Scientist: The target is the plasmid maintenance system antidote protein, a transcriptional regulator from Rhodospirillales.

Its sequence is: MTDQIPLVRNRRPREPGYLLATYYLEPRGISVTRFAQAAGLTRKHVSNIIHGHASVTPETAVRFALVLGTEPHYWLNLQNAVDLFDARQRVQSNPTLEVGAFALPAAE

The starting minibinder is: SLVDDLEKALLKDIVDHGASEADAATLKSYMAQLKAAEGNKAKMREVMLKLKQVAFQVFGAPSDDFEKRVRDVLKYAYSNN

Structure prediction before any mutation:
Amino acid sequence: MTDQIPLVRNRRPREPGYLLATYYLEPRGISVTRFAQAAGLTRKHVSNIIHGHASVTPETAVRFALVLGTEPHYWLNLQNAVDLFDARQRVQSNPTLEVGAFALPAAE
Amino acid sequence: SLVDDLEKALLKDIVDHGASEADAATLKSYMAQLKAAEGNKAKMREVMLKLKQVAFQVFGAPSDDFEKRVRDVLKYAYSNN
Repeated sequence: MTDQIPLVRNRRPREPGYLLATYYLEPRGISVTRFAQAAGLTRKHVSNIIHGHASVTPETAVRFALVLGTEPHYWLNLQNAVDLFDARQRVQSNPTLEVGAFALPAAE
Repeated sequence: SLVDDLEKALLKDIVDHGASEADAATLKSYMAQLKAAEGNKAKMREVMLKLKQVAFQVFGAPSDDFEKRVRDVLKYAYSNN
């Protein structure tokens, strides 16, 4: 086993708000305020999403998708990836978990 | 060039993350499309966003170098001539 930099899969995925700001707003010069106005959200709410203090809900995902021309599932999938990573960290620290207790036998 | 620098960063991340053969092939296919789109900012934007989406799905959090190169390409592709 190598001492090289760990695989990125062990790193927390980027927040959807980070991706919004970094790859959709900043390169096009779109301000948080203008984007929030277009999406029918407050600047504070969008800022909270950008800084990881609020989650992207299904309604917010639809608003982002309509304003940006993306698929709503894109934003939800990003949020789910973060939430799943965090949930795995919480669950893996629980010593009472019976891993595989009711797993079906591997197929073939 | 911006595209060449991005390609180097992508290939390094593929190696460092040990991406599956299928995921690596997908990323390389989008990289080839981006190289073919060089000189066409509208096509570069389209392809770069697709490449970015797949890279974040595969890596979760790509290298800082890869992210920098993505930002550089997007800034160029959205710039006014």

Colleague: All structures and binding outcomes here are computed predictions, and none has been measured.

Scientist: Tell me whether Q53H with E67D binds better or worse than the starting design, our reference.

Colleague: Worse, by prediction. In the reference, binder Q53 on helix 3 rests against target Y74, while binder E67 on helix 4 forms a salt bridge with target R14 and hydrogen bonds to Y18 and Y23. The mutant cannot be placed reliably. Aspartate may be too short for those partners, but the histidine could also contribute.

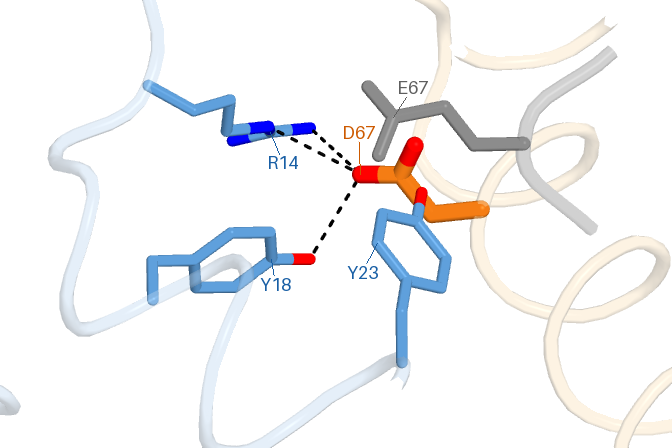
Binder E67D beside target R14, Y18 and Y23, with the old side chain gray, the new one orange and target residues blue. The close-ups each come from a single predicted structure, whose polar contacts are dashed; the description keeps to bonds found in a majority of the models.

Scientist: Is the R71K mutant a stronger binder than the reference?

Colleague: Yes, it is predicted to be stronger, and becomes the reference. Both side chains lie against target T22 and Y23 from helix 4, and both are positive. Binder K52 even loses a hydrogen bond to target Y74, so the contacts don't explain the gain.

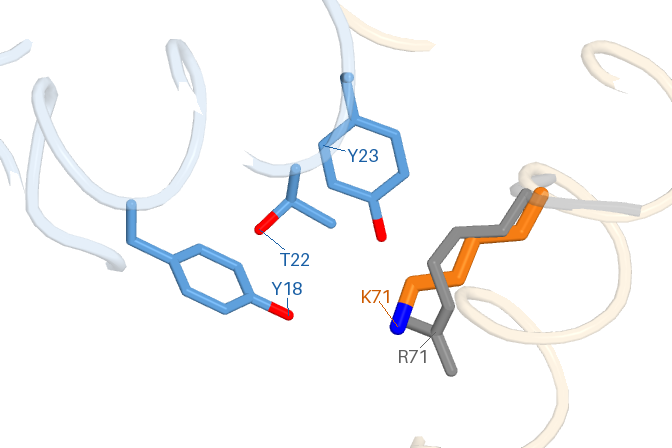
Binder R71K beside target Y18, T22 and Y23.

Scientist: Could you say whether F56L with A61V is favourable for binding?

Colleague: No, it is computed to be very unfavourable. Binder F56 on helix 3 sits against target R14, L19 and Y23, and the binder's loop residue A61 touches target R11 and makes a backbone hydrogen bond to it. No dependable arrangement emerges for the mutant. Leucine may fill the ring's space poorly, or branched valine may crowd the loop.

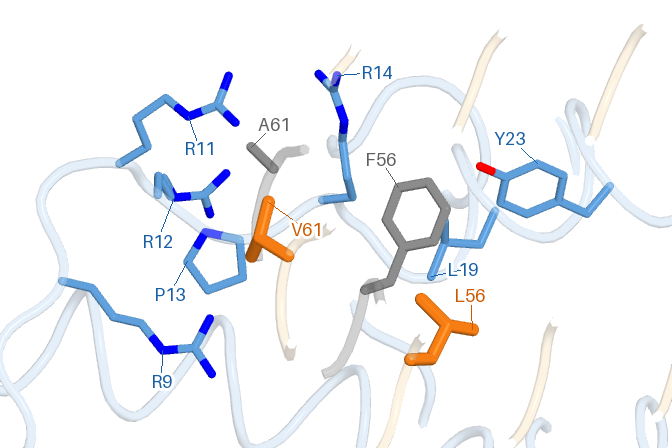
Binder F56L and A61V with target residues including R11, R14, L19 and Y23.

Scientist: How would E67D alone change the interaction?

Colleague: It is expected to weaken it greatly. The binder again has no reliable placement, and this time only one change is responsible. Aspartate keeps the charge but is one carbon shorter, which suggests that glutamate's reach is needed to join target R14, Y18 and Y23.

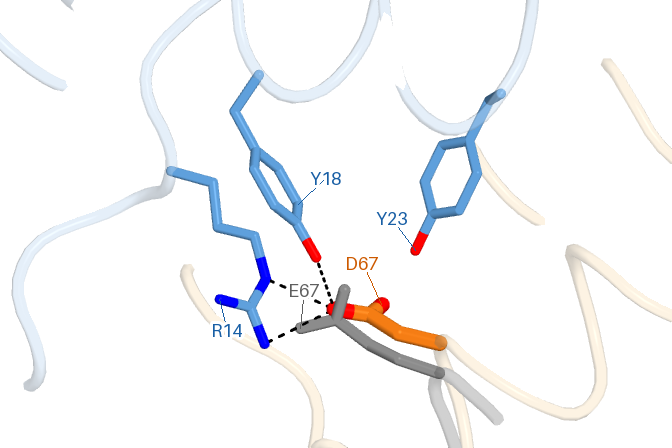
Binder E67D with target R14, Y18 and Y23.

Scientist: Predict the effect of V70F on complex formation.

Colleague: It is predicted to be about unaffected, so V70 stays. Either side chain leans on target Y23 from helix 4. The larger ring finds no new partner, and binder Q53 loses a hydrogen bond to target Y24.

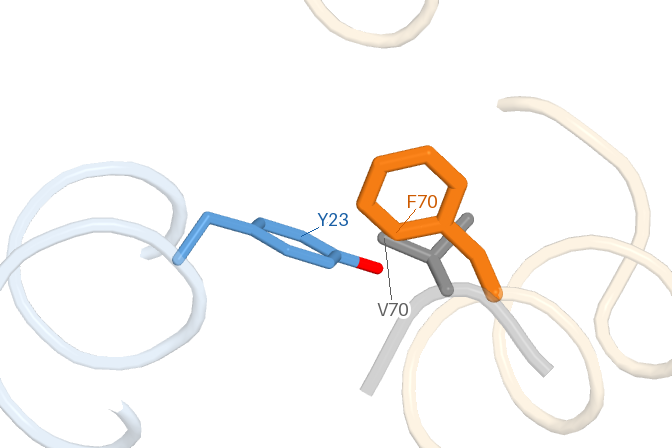
Binder V70F next to target Y23.

Scientist: Tell me whether A61E with Y78I binds better or worse than the reference.

Colleague: Worse in the prediction, with the binder sitting differently. Its new glutamate forms salt bridges with target R11 and R14, touches P13 and hydrogen bonds to the R14 backbone. On helix 4, however, isoleucine has no lasting contact where binder Y78 lay against target P27 and R28. Either change could be responsible, and new salt bridges evidently don't guarantee a gain.

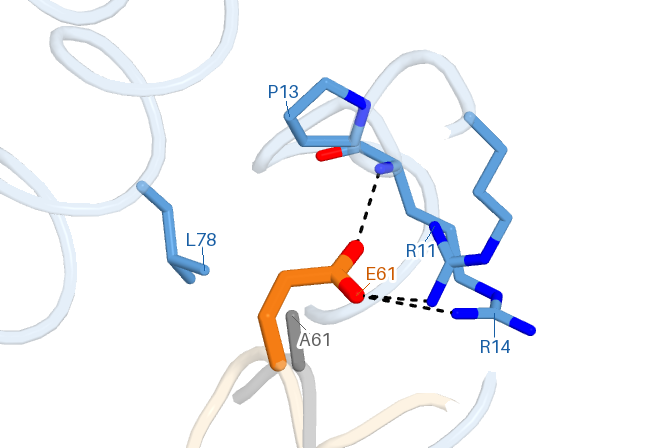
Binder A61E near target R11, P13 and R14, with the old binder overlaid on the new pose.

Scientist: Is the mutant with K71R and Y78D a stronger binder?

Colleague: No, it is modelled as weaker. Binder R71 keeps target Y23 but not T22, and binder D78 makes no stable contact despite the positive target R28 nearby. Binder L49, K52 and Q53 also lose contacts with target Y24. Undoing the helpful lysine and removing the aromatic ring may both cost something.

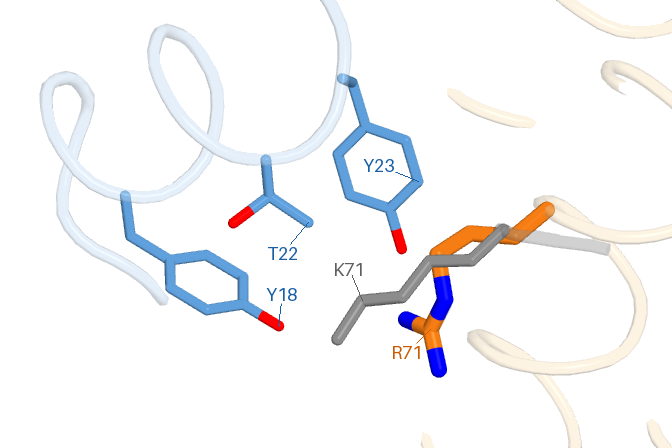
Binder K71R beside target Y18, T22 and Y23.

Scientist: Could you say whether G18Q is a favourable change?

Colleague: Yes, it is predicted to be highly favourable, and joins R71K in the reference. Glycine in this binder loop only grazes target V8, whereas glutamine hydrogen bonds to target R9. Other contacts shift too. Binder Q53 gains target T70 and the E71 backbone, and binder L49 leaves target Y24. Binder K52 trades its packing against target Y23 and its hydrogen bond to Y24 for a bond to the Y23 backbone. The benefit may come from the new anchor, the rearrangement or both.

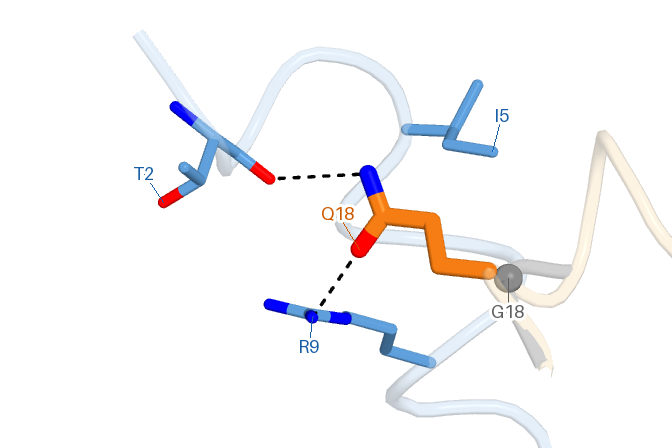
Binder G18Q near target T2, I5 and R9, with the old binder overlaid on the new pose.

Scientist: How would D16R change the interaction?

Colleague: It is expected to weaken it sharply. Binder D16 on helix 1 only brushes target I5 and V8, and arginine adds just a glancing touch on P6. Elsewhere, binder Q57 loses its hydrogen bond to target N77. The local contacts explain little, though a positive charge may be unwelcome near the target's arginine-rich loop.

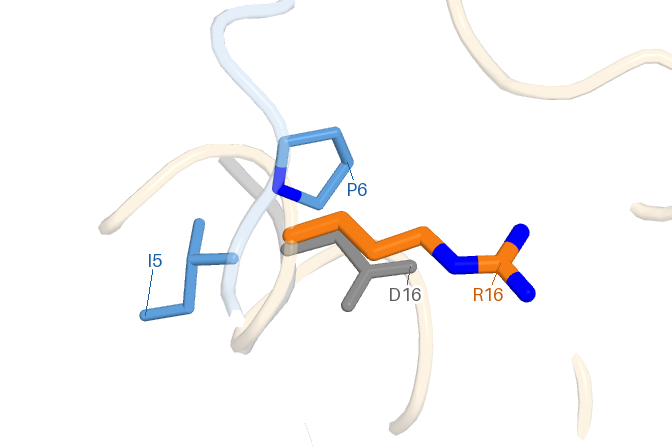
Binder D16R beside target I5 and P6.

Scientist: Predict the effect of G60A with E67Q on complex formation.

Colleague: It is predicted to be strongly disfavoured. The binder's loop residue G60 pairs backbone to backbone with target R14, while alanine merely skims P13 and R14. Binder Q67 lacks the salt bridge to target R14 and the bond to Y18, having only a backbone hydrogen bond to Y23. Binder F56 also leaves target R14. Losing hold of that arginine probably matters, but the changes can't be separated.

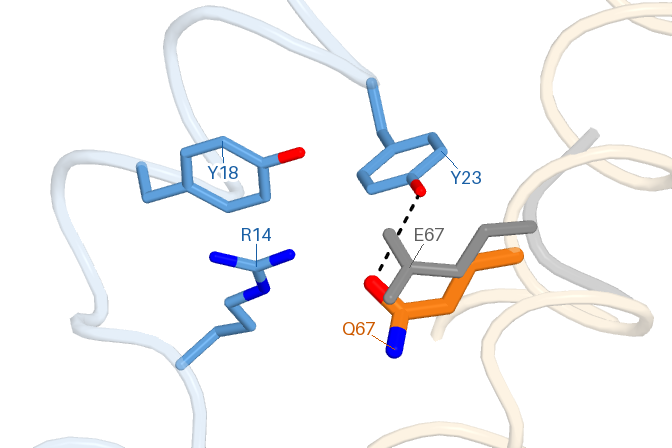
Binder E67Q with target R14, Y18 and Y23.

Scientist: Tell me whether K52M with G60Q binds better or worse than the reference.

Colleague: Better, as computed, and both are carried forward. Binder M52 gives up lysine's bond to the target Y23 backbone and nestles against both Y23 and Y24, aromatic neighbours that suit a flexible, nonpolar chain. Binder Q60 keeps the backbone bond to target R14 and adds contact with P13 and A81. Binder L49 regains target Y24, though binder F56 loses target R14. The extra packing plausibly helps, but neither change can be credited alone.

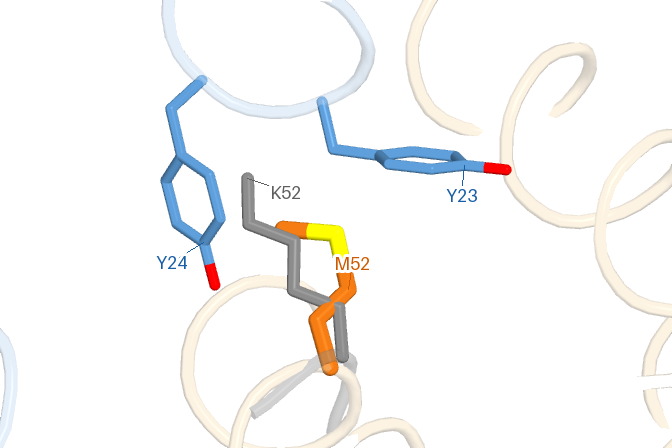
Binder K52M beside target Y23 and Y24.

Scientist: Is the L49F mutant a stronger binder?

Colleague: No, it is predicted to be about equivalent, so leucine stays. From helix 3, phenylalanine keeps the contact with target Y24 and also reaches G69 and T70, with no evident benefit.

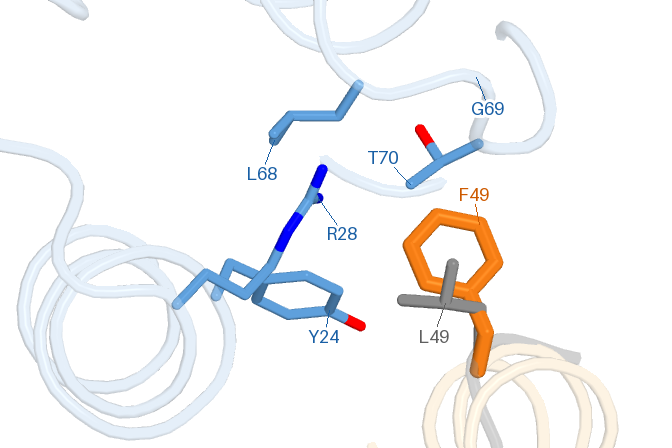
Binder L49F with target residues including Y24, G69 and T70.

Scientist: Could you say whether L49M is favourable?

Colleague: It is computed to be roughly neutral, and isn't kept. Methionine meets target Y24 as leucine does, one nonpolar side chain standing in for another.

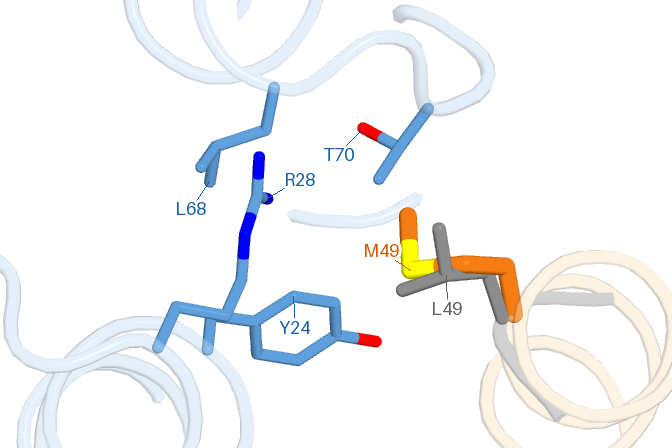
Binder L49M near target Y24, R28, L68 and T70.

Scientist: How would L49N change the interaction?

Colleague: By prediction, it likely wouldn't, and the reference stands. Polar asparagine gives up leucine's packing and only grazes target Y24 and R28. Since that costs so little, binder position 49 probably contributes little.

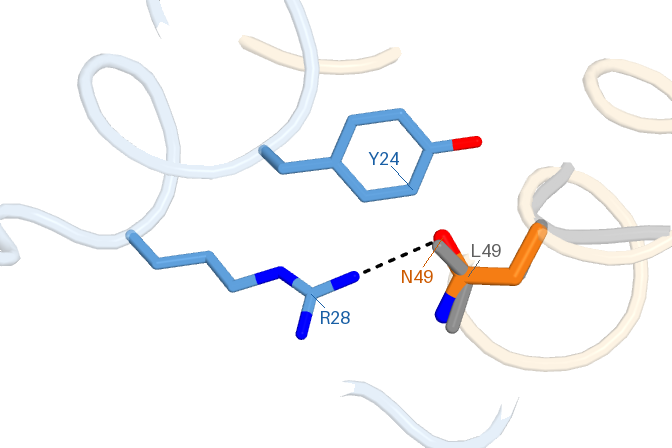
Binder L49N beside target Y24 and R28.

Scientist: Predict the effect of F56Y with P62F on complex formation.

Colleague: It is predicted to be heavily disfavoured. Binder Y56 keeps target L19 and Y23 and adds L78, but binder F62 loses proline's backbone hydrogen bond to target R11 and hardly meets R11 or Y23. Binder Q57 loses target Y74 and N77, and binder Q60 loses target P13, although binder E67 gains packing against target Y18. Proline may hold the loop in shape, or the added hydroxyl may fit badly in a nonpolar spot.

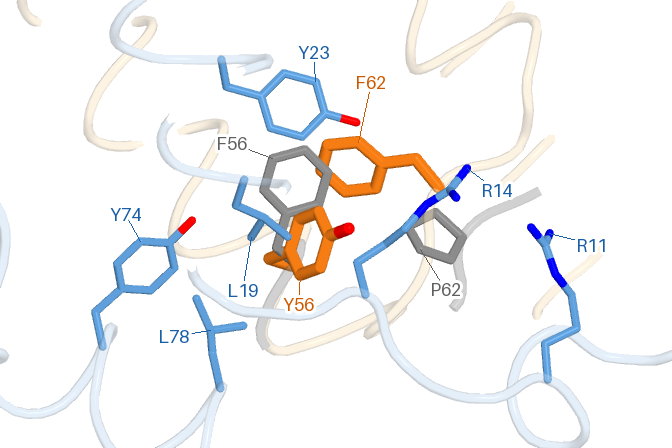
Binder F56Y and P62F with target residues including R11, L19, Y23 and L78.

Scientist: Tell me whether L74K binds better or worse than the reference.

Colleague: Far worse, in the prediction. Lysine on helix 4 still lies against target Y23 and P27, as leucine does, and even adds a hydrogen bond to the Y23 backbone. The contacts alone don't account for the loss, but partly burying a charge against those rings probably costs more than the bond returns.

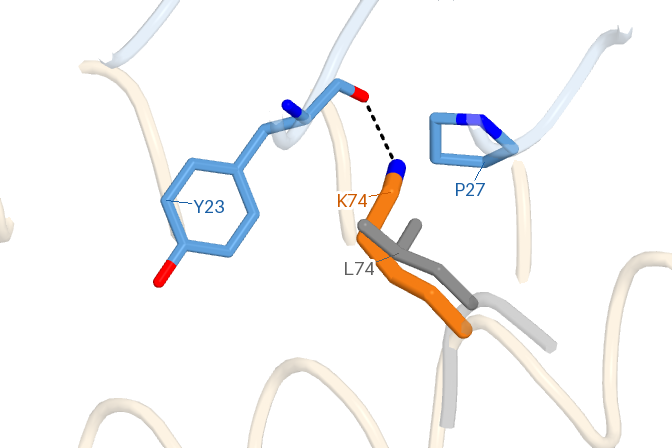
Binder L74K beside target Y23 and P27.

Scientist: Which design is best overall?

Colleague: The one carrying G18Q, K52M, G60Q and R71K. It is predicted to bind far better than the start, with a confidently modelled interface.

Its sequence is: SLVDDLEKALLKDIVDHQASEADAATLKSYMAQLKAAEGNKAKMREVMLKLMQVAFQVFQAPSDDFEKRVKDVLKYAYSNN

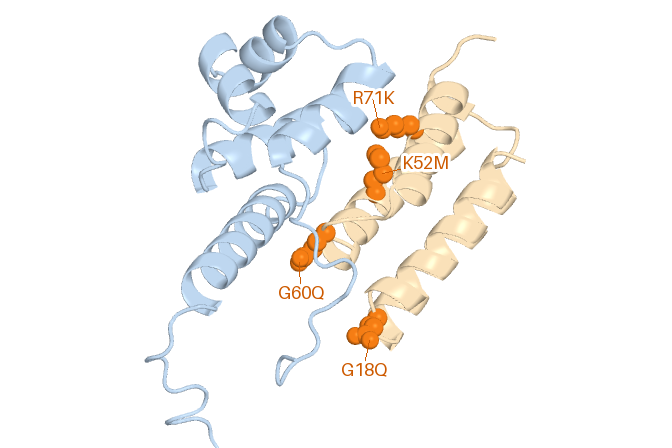
The final complex, with the target pale blue, the binder pale orange and the side chains from G18Q, K52M, G60Q and R71K as orange spheres.

Scientist: What does this target want from a binder?

Colleague: The predictions favour nonpolar side chains around target Y23, supplied by binder M52, F56, V70 and L74, with lysine preferred over arginine at 71 and Y78 covering target P27 and R28. They favour glutamate at binder 67, long enough to link target R14, Y18 and Y23, and a binder loop at 60 to 62 whose backbone bonds to target R11 and R14. Glutamine at binder 18 gives a large gain, and glutamine at 60 is favoured alongside M52. Binder Q53 and Q57 extend the interface around target Y74.

Binder 49 accepts varied side chains, and 70 tolerates a ring. The predictions argue against shortening E67 or placing a positive charge at 16 or 74. Replacing F56, A61, P62 or Y78 also looks risky, though that evidence comes only from paired changes.